Supplementary Note: Nanobody Changes at an Edge Strand and Phenylalanine Patch of a DUF5655 Domain

The site studied here poses a mixed chemical problem. A strand of the target offers backbone hydrogen bonds, but its side chains alternate between greasy and acidic; beside it lies a patch of exposed phenylalanines, with arginines at the margin. A binder must cover the aromatic surface without leaving charges unanswered or disturbing the strand pairing. The target is a DUF5655 domain-containing protein from Nitrososphaerota, and the binder is a nanobody. Structures and outcomes alike are computed: a prediction model's view of the interface, not a laboratory measurement, settles each verdict.

Target sequence: MNRSYDDFMKEANPKVQPLMDSLRKFCFSLGSNVIEDVRMHRVVFCKSFAFRWFVDVEPQNDSVLLKIQKNRKETQTVQLGLDQDLDKTQALIREAYSSIH

Starting nanobody: QVQLQESGGGVVGPGGSLRLACAFSGRVSNIVQLAWFRQTPGEERDFVAAISWDGTDTSYGDFVEGRFTITRDNAKNTVNLQMNFLKPEDTADYYCAAVFKTGDGLQRLYWGQGTQVTVSS

Here is the predicted structure of the unmutated complex.
Amino acid sequence: MNRSYDDFMKEANPKVQPLMDSLRKFCFSLGSNVIEDVRMHRVVFCKSFAFRWFVDVEPQNDSVLLKIQKNRKETQTVQLGLDQDLDKTQALIREAYSSIH
Amino acid sequence: QVQLQESGGGVVGPGGSLRLACAFSGRVSNIVQLAWFRQTPGEERDFVAAISWDGTDTSYGDFVEGRFTITRDNAKNTVNLQMNFLKPEDTADYYCAAVFKTGDGLQRLYWGQGTQVTVSS
Repeated sequence: MNRSYDDFMKEANPKVQPLMDSLRKFCFSLGSNVIEDVRMHRVVFCKSFAFRWFVDVEPQNDSVLLKIQKNRKETQTVQLGLDQDLDKTQALIREAYSSIH
Repeated sequence: QVQLQESGGGVVGPGGSLRLACAFSGRVSNIVQLAWFRQTPGEERDFVAAISWDGTDTSYGDFVEGRFTITRDNAKNTVNLQMNFLKPEDTADYYCAAVFKTGDGLQRLYWGQGTQVTVSS
């Protein structure tokens, strides 16, 4: 229901914690208007004031599944391995963040 | 921890009005924004209206089309949604939400339990 991120991560595989933390830190770095919404199985990041989501992050056993908002009707799905370079994924997230009004 | 309790839902005919209230209590000092959302079964929550903590800024979802008004009542510690000219498509569970800053300055969303609005003939 209303869990903290730390409590949410207690039920995830510890292997994915560094990747989840890195993605979370990156999302918050995009702007002071970023809001975290911790759901049952995923963490959703959206923009105030109108609460438009731009990325949704779901921990898995040894990877992280992302859904990134390409436009109002289309999402892009990305599966990240634990040691995968993040540059391309971060660019996609930044683009989604910038395009939502 | 902040606590949010919605009230005012019910059944009303098309064209009718309802006034929803969300009482907030507990740790309120870090709230930066309050909002209403709605959800129909099987769908994501839709943004309805938002108001800044100091009451100076408001925003509405496009479907509102001037029919709803969000306000704060500082005396009662509530945020209210006046809903006029209700249509059957306004039928949903309505949720109060708060955005608050944690001790590290990050913004997080906290949800109430919801109140049902049904618009039917």

Residues are numbered sequentially along each chain. In the starting model, binder Leu109 and Gln107 pair through their backbones with target Glu36. Binder Gln33, Ala50, Ser52, Asp57 and Ser59 lie against target Phe49, while Ala35, Phe37, Phe47 and Val99 reach target Phe51. Binder Glu44 forms salt bridges with target Arg39 and Arg42, and Trp111 hydrogen-bonds to target Asp37.

1. The first round changes Ala35 to Pro, Ser52 to Ala and Leu109 to Arg. In the starting design, Ala35 touches target Phe51, Ser52 touches Phe49, and Leu109 covers Ile35, Asp37 and Phe51 while pairing with Glu36. The triple change is predicted to bind far worse, and the starting design remains the running best. The model no longer places the binder confidently, so no new contacts can be read. One possible reason is that a charged Arg109 suits the greasy Ile35 and Phe51 poorly, though the three changes cannot be separated.

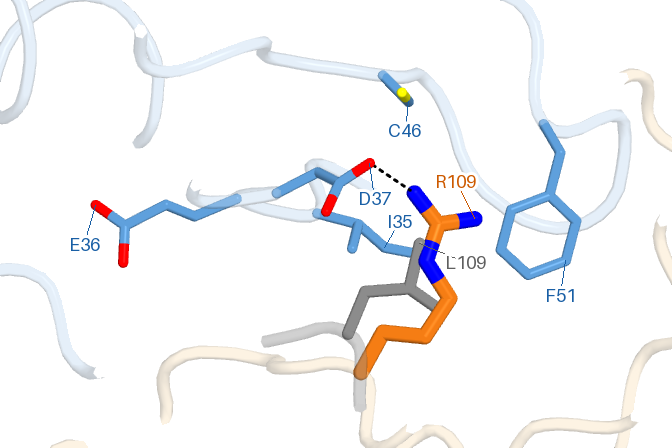
Leu109 to Arg near target Ile35, Glu36, Asp37, Cys46 and Phe51, with the old side chain gray, the new one orange and target residues blue. In every panel, a dashed line is a polar contact in that particular model; the description keeps to bonds found in a majority of the models.

2. Here Val99 becomes Trp. The valine sits in CDR3 against target Ile35 and Phe51. Predicted affinity decreases, and the running best stands. Trp99 keeps both contacts and adds Ser48, but Gln107 loses its contact with Ile35 and Leu109 its backbone pairing with Glu36. Probably the much larger side chain is too bulky for this spot.

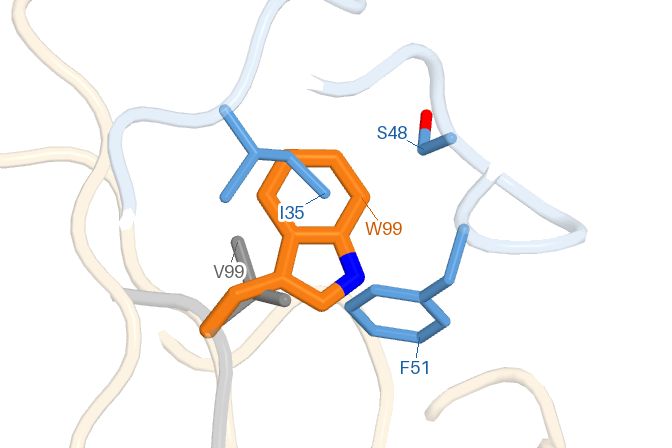
Val99 to Trp beside target Ile35, Ser48 and Phe51.

3. Three CDR3 residues change together: Leu106 to Trp, Gln107 to Tyr and Leu109 to Asn. Leu106 rests on target Phe28; Gln107 touches Ile35, pairs with Glu36 and hydrogen-bonds through its side chain to the backbone of Ser32; Leu109 plays the role described above. The set is predicted to be severely harmful and is dropped. Again the binder has no trustworthy placement. Polar Asn109 in a largely greasy spot may contribute, but the blame cannot be divided.

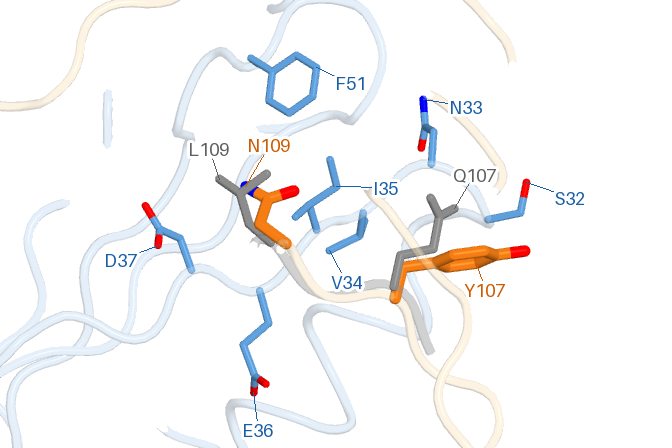
Gln107 to Tyr and Leu109 to Asn along target residues Ser32 to Asp37 and Phe51.

4. This round takes Ile51 to Glu, Ser52 to Thr and Tyr110 to Arg. Ile51 only grazes target Phe49, Ser52 lies against the same ring, and Tyr110 covers target Asn2. Together the changes are predicted to be harmless, with no gain to carry forward. Glu51 makes no lasting contact, while Thr52 and Arg110 keep their predecessors' partners. That continuity may be why little shifts.

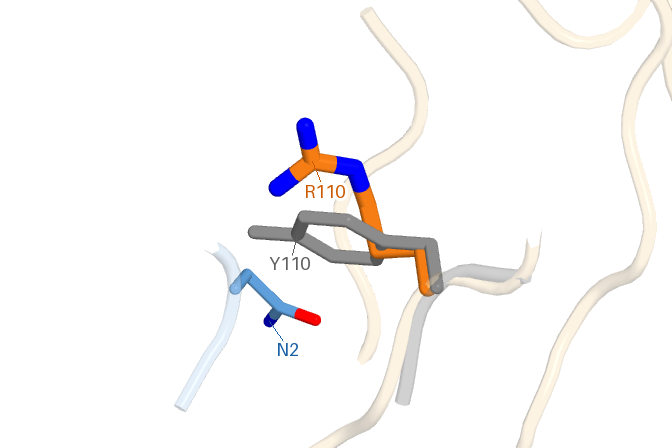
Tyr110 to Arg at target Asn2.

5. Gly103 changes to Pro and Gln107 to Leu. Gly103 has no steady contact with the target; Gln107 has the Ser32, Ile35 and Glu36 contacts already described. The pair is predicted to bind better and becomes the running best. Leu107 gives up the hydrogen bond to Ser32, keeps Ile35 and the Glu36 pairing, and adds target Asn33. Elsewhere, Gln33 loses its hydrogen bond to the backbone of Phe49. A nonpolar side chain plausibly suits Ile35 better, although Pro103 may share the credit.

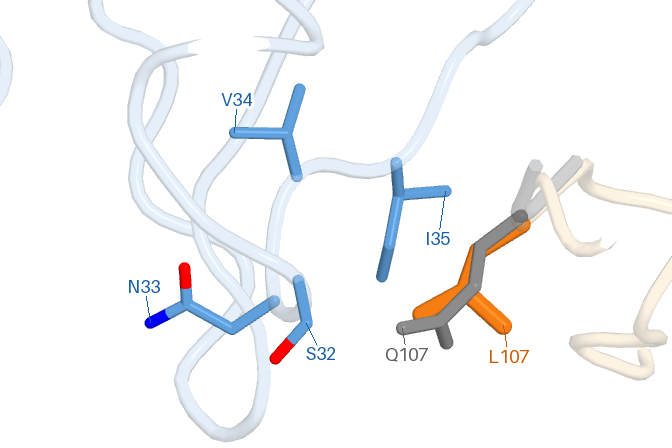
Gln107 to Leu near target Ser32, Asn33, Val34 and Ile35.

6. With Pro103 and Leu107 in place, Ala35 is changed to Ile, Leu109 to His and Tyr110 to Glu. The old residues touch, in turn, target Phe51; Ile35, Asp37, Phe51 and the Glu36 backbone; and Asn2. Predicted affinity decreases sharply, so all three are discarded. No confident placement survives to show new contacts. Glu110 does bring negative charge towards a strand already carrying Glu36 and Asp37, which may hurt.

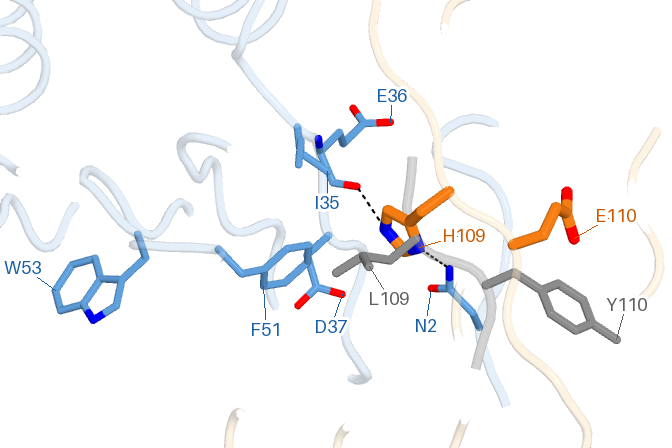
Leu109 to His and Tyr110 to Glu near target Asn2, Ile35, Glu36, Asp37, Phe51 and Trp53.

7. A single change turns Asp57 into Arg. This CDR2 aspartate lies against target Phe49. The change is predicted to be helpful, and Arg57 joins the running best. It still covers Phe49, and Gln33 regains its hydrogen bond to that residue's backbone. The longer side chain can probably cover more of the ring than the short, acidic one.

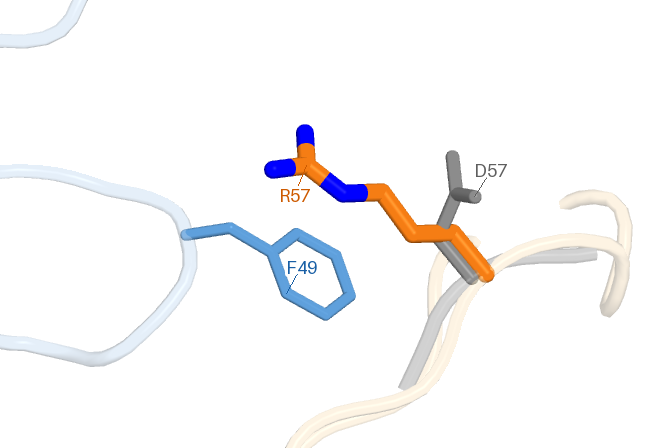
Asp57 to Arg at target Phe49.

8. Leu109 to Asn is now tried alone. In the running best, the leucine touches target Asp37 and Phe51 and pairs with Glu36. The variant is predicted to bind far worse and is rejected. Asn109 keeps only Phe51; the pairing with Glu36 disappears. New contacts arise elsewhere, including a salt bridge from binder Arg45 to target Asp37, but they do not compensate. The likely cost is a greasy side chain exchanged for a polar one, along with the lost pairing.

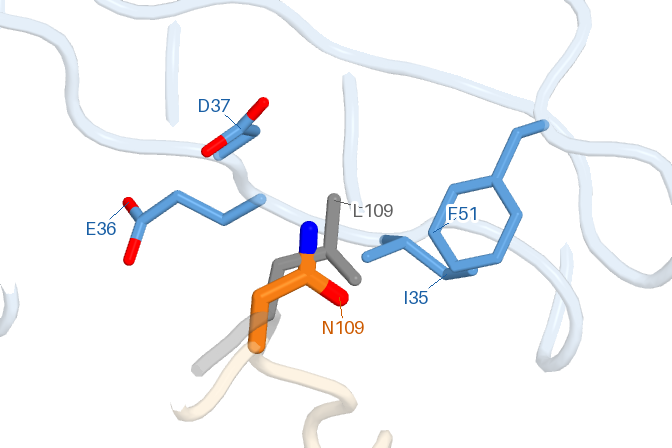
Leu109 to Asn near target Ile35, Glu36, Asp37 and Phe51.

9. Ser52 becomes Glu, Arg57 becomes His and Leu109 becomes Tyr. The first two lie against target Phe49; Leu109 has the contacts just listed. The combination is predicted to be harmful, and the running best is kept. Tyr109 retains the Glu36 pairing and gains Ile35 and Cys46, and Glu52 still meets Phe49, but His57 does not. Gln33 loses its hydrogen bond there too. Weaker cover of Phe49 may outweigh the extra contacts of Tyr109.

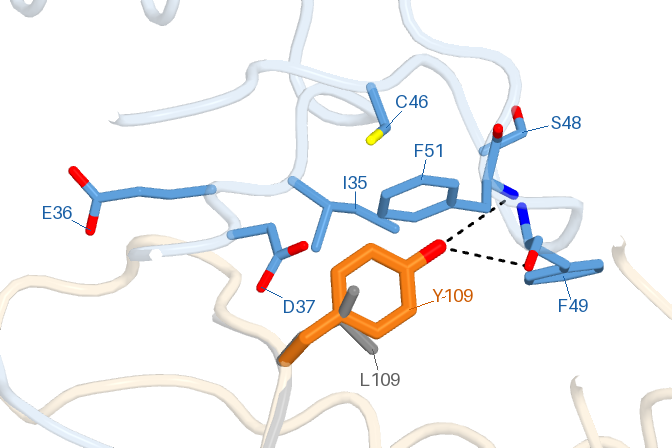
Leu109 to Tyr near target Ile35, Glu36, Asp37, Cys46, Ser48, Phe49 and Phe51.

10. Ser59, another CDR2 residue against target Phe49, is changed to Arg. Predicted affinity is essentially unchanged, so serine stays. Arg59 holds Phe49 and extends to target Ala50. Perhaps this small extra contact is simply too minor to matter.

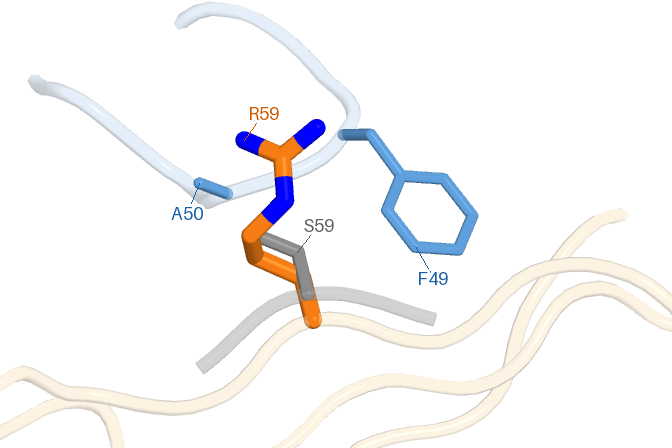
Ser59 to Arg at target Phe49 and Ala50.

11. Leu106 changes to Pro and Tyr110 to Phe; they rest on target Phe28 and Asn2 respectively. The pair is predicted to bind worse and is not retained. Both new residues keep those partners, yet Leu109 loses its pairing with Glu36, Trp111 its hydrogen bond to Asp37, and binder Asp62 its salt bridge with target Arg72. Proline's rigid backbone may disturb the neighbouring strand pairing.

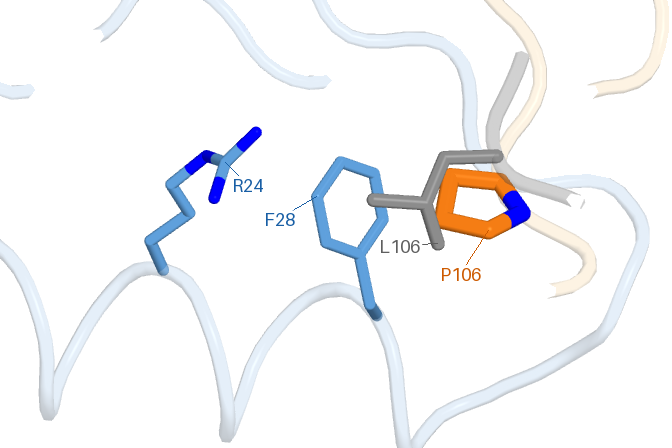
Leu106 to Pro near target Arg24 and Phe28.

12. Ser52 to Lys, Leu109 to Tyr and Tyr110 to Phe come together, at positions touching target Phe49, the Glu36 to Phe51 region and Asn2. The result is predicted to be strongly harmful, and the running best holds. Lys52 and Phe110 keep the old contacts, while Tyr109 keeps its pairing and adds Ile35 and Cys46. The contacts do not explain so large a loss.

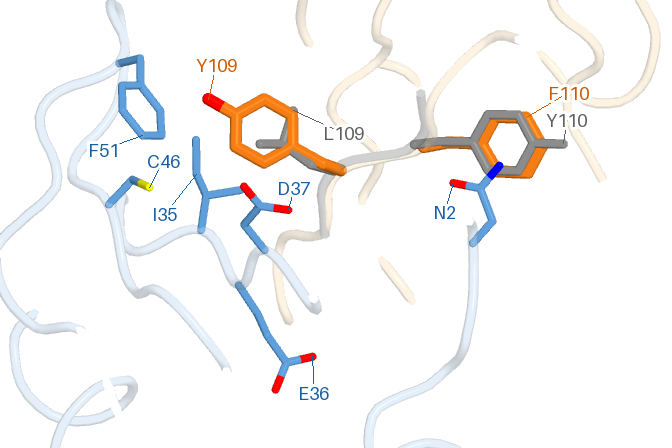
Leu109 to Tyr and Tyr110 to Phe near target Asn2, Ile35, Glu36, Asp37, Cys46 and Phe51.

13. Gln33 is changed to Val. The glutamine covers target Phe49 and Phe51 and hydrogen-bonds to the backbone of Phe49. The change is predicted to be harmless, neither gaining nor losing enough to displace the running best. Val33 still covers both rings, and Ser59 takes up a hydrogen bond to the Phe49 backbone, while Ala35 and Leu109 let go of Phe51. These exchanges plausibly balance.

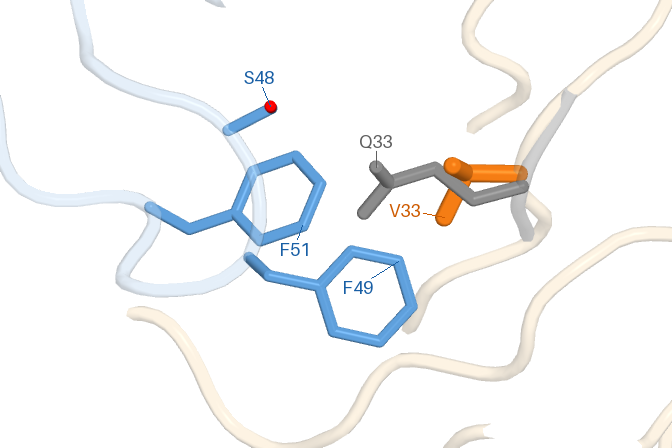
Gln33 to Val near target Ser48, Phe49 and Phe51.

14. Arg57 and Thr58 both become Met, and Arg108 becomes Gly. Arg57 covers target Phe49, which Thr58 only brushes; Arg108 forms a salt bridge with Glu36, hydrogen-bonds to the backbone of Arg3 and touches Ser4. Predicted affinity hardly moves, and none of the three is adopted. Met57 still covers Phe49, Met58 brushes it, and Gly108 makes only faint contact with Ile35 and Glu36. The Arg108 contacts may therefore contribute little overall.

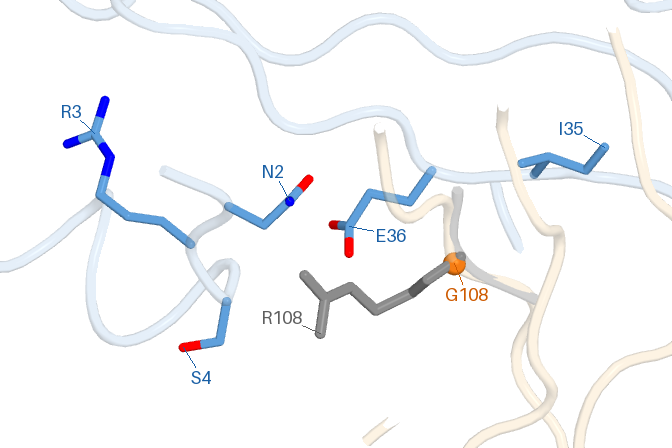
Arg108 to Gly near target Asn2, Arg3, Ser4, Ile35 and Glu36.

15. Thr58 goes to Gly, Leu107 back to Gln and Leu109 to Met. Thr58 barely meets target Phe49, Leu107 covers Asn33 and Ile35 while pairing with Glu36, and Leu109 has its usual partners. The trio is predicted to bind worse, leaving the running best intact. Gln107 recovers the hydrogen bond to Ser32 but drops Asn33; Met109 keeps its pairing and adds Ile35. Returning a polar side chain beside Ile35 may be part of the cost.

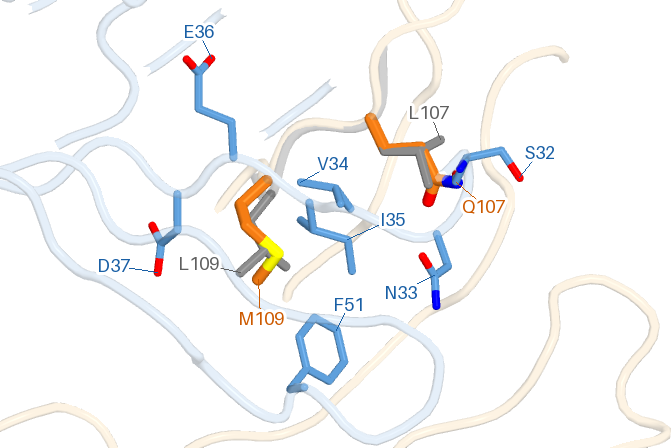
Leu107 to Gln and Leu109 to Met along target residues Ser32 to Asp37 and Phe51.

16. Val28 and Gln33 become Ile, and Arg108 becomes Thr. Val28 has no steady target contact; Gln33 and Arg108 have the contacts given in rounds 13 and 14. Together they are predicted to be helpful, and all three enter the running best. Ile33 covers Phe49 and Phe51, Ser59 hydrogen-bonds to the Phe49 backbone, and Thr108 hydrogen-bonds to the Glu36 backbone in place of the salt bridge. Nonpolar Ile33 plausibly suits the two rings, but no single change can claim the gain.

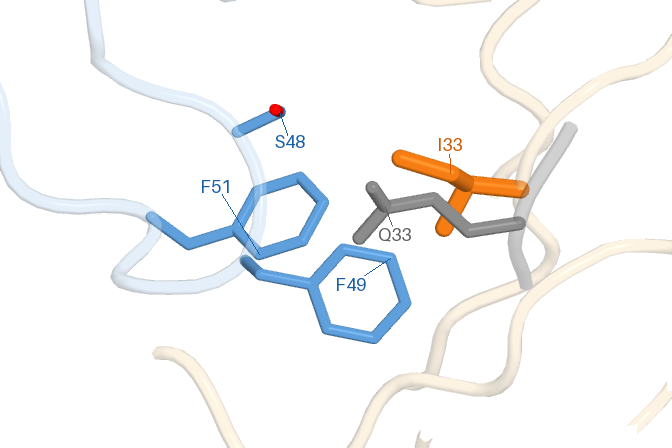
Gln33 to Ile near target Ser48, Phe49 and Phe51.

17. Val99 changes to Leu and Thr108 to Ile. Val99 touches target Ile35 and Phe51, and Thr108 has its new hydrogen bond to Glu36. Predicted affinity falls steeply, and both changes are refused. Leu99 reaches only Ile35, and Ile108 lies against Glu36 without the hydrogen bond. A nonpolar side chain beside an acidic one is a likely mismatch, though the two changes are not separated.

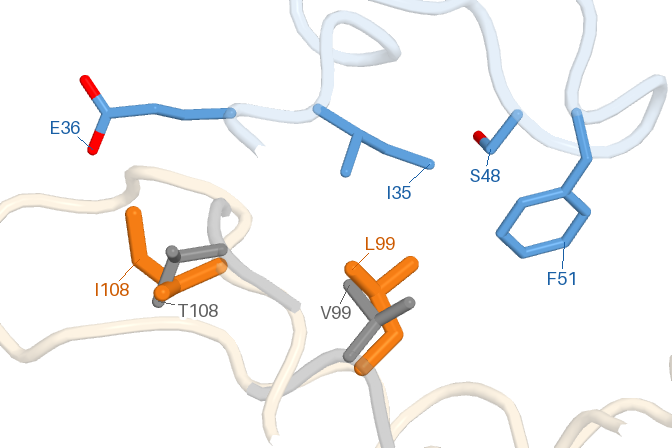
Val99 to Leu and Thr108 to Ile near target Ile35, Glu36, Ser48 and Phe51.

The overall best is the design from round 16, predicted to bind far better than the start. It carries Ile28, Ile33, Arg57, Pro103, Leu107 and Thr108.

Final nanobody: QVQLQESGGGVVGPGGSLRLACAFSGRISNIVILAWFRQTPGEERDFVAAISWDGTRTSYGDFVEGRFTITRDNAKNTVNLQMNFLKPEDTADYYCAAVFKTPDGLLTLYWGQGTQVTVSS

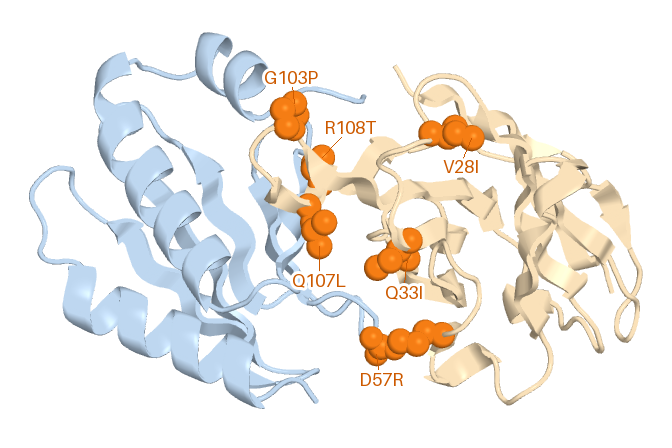
The whole final complex, target pale blue and binder pale orange, with side chains that differ from the start as orange spheres.

What this target wants from a binder, as far as the predictions show, is a greasy CDR3 that keeps its backbone pairing with target Glu36. They favor leucine at 109: Asn alone is strongly harmful, and every set containing Arg, His, Tyr or Met there also does worse. Leucine at 107 looks better than glutamine beside Ile35, though its partners changed too. Valine at 99 is favored over Trp, and probably over Leu. At 108, Thr is part of a helpful set, while Ile is part of a very harmful one.

Around target Phe49, the predictions favor a long side chain at 57: Arg helps on its own, and Met appears in a harmless set. Position 33 accepts nonpolar Val or Ile, and 59 tolerates Ser or Arg. Evidence at 35, 52, 106 and 110 comes only from combined changes, so keeping Ala, Ser, Leu and Tyr there is the cautious choice. Above all, the predictions advise against polar or oversized replacements in the greasy centre of CDR3, and against trusting added contacts alone: Tyr109 gains neighbours, yet both sets containing it are predicted to bind worse.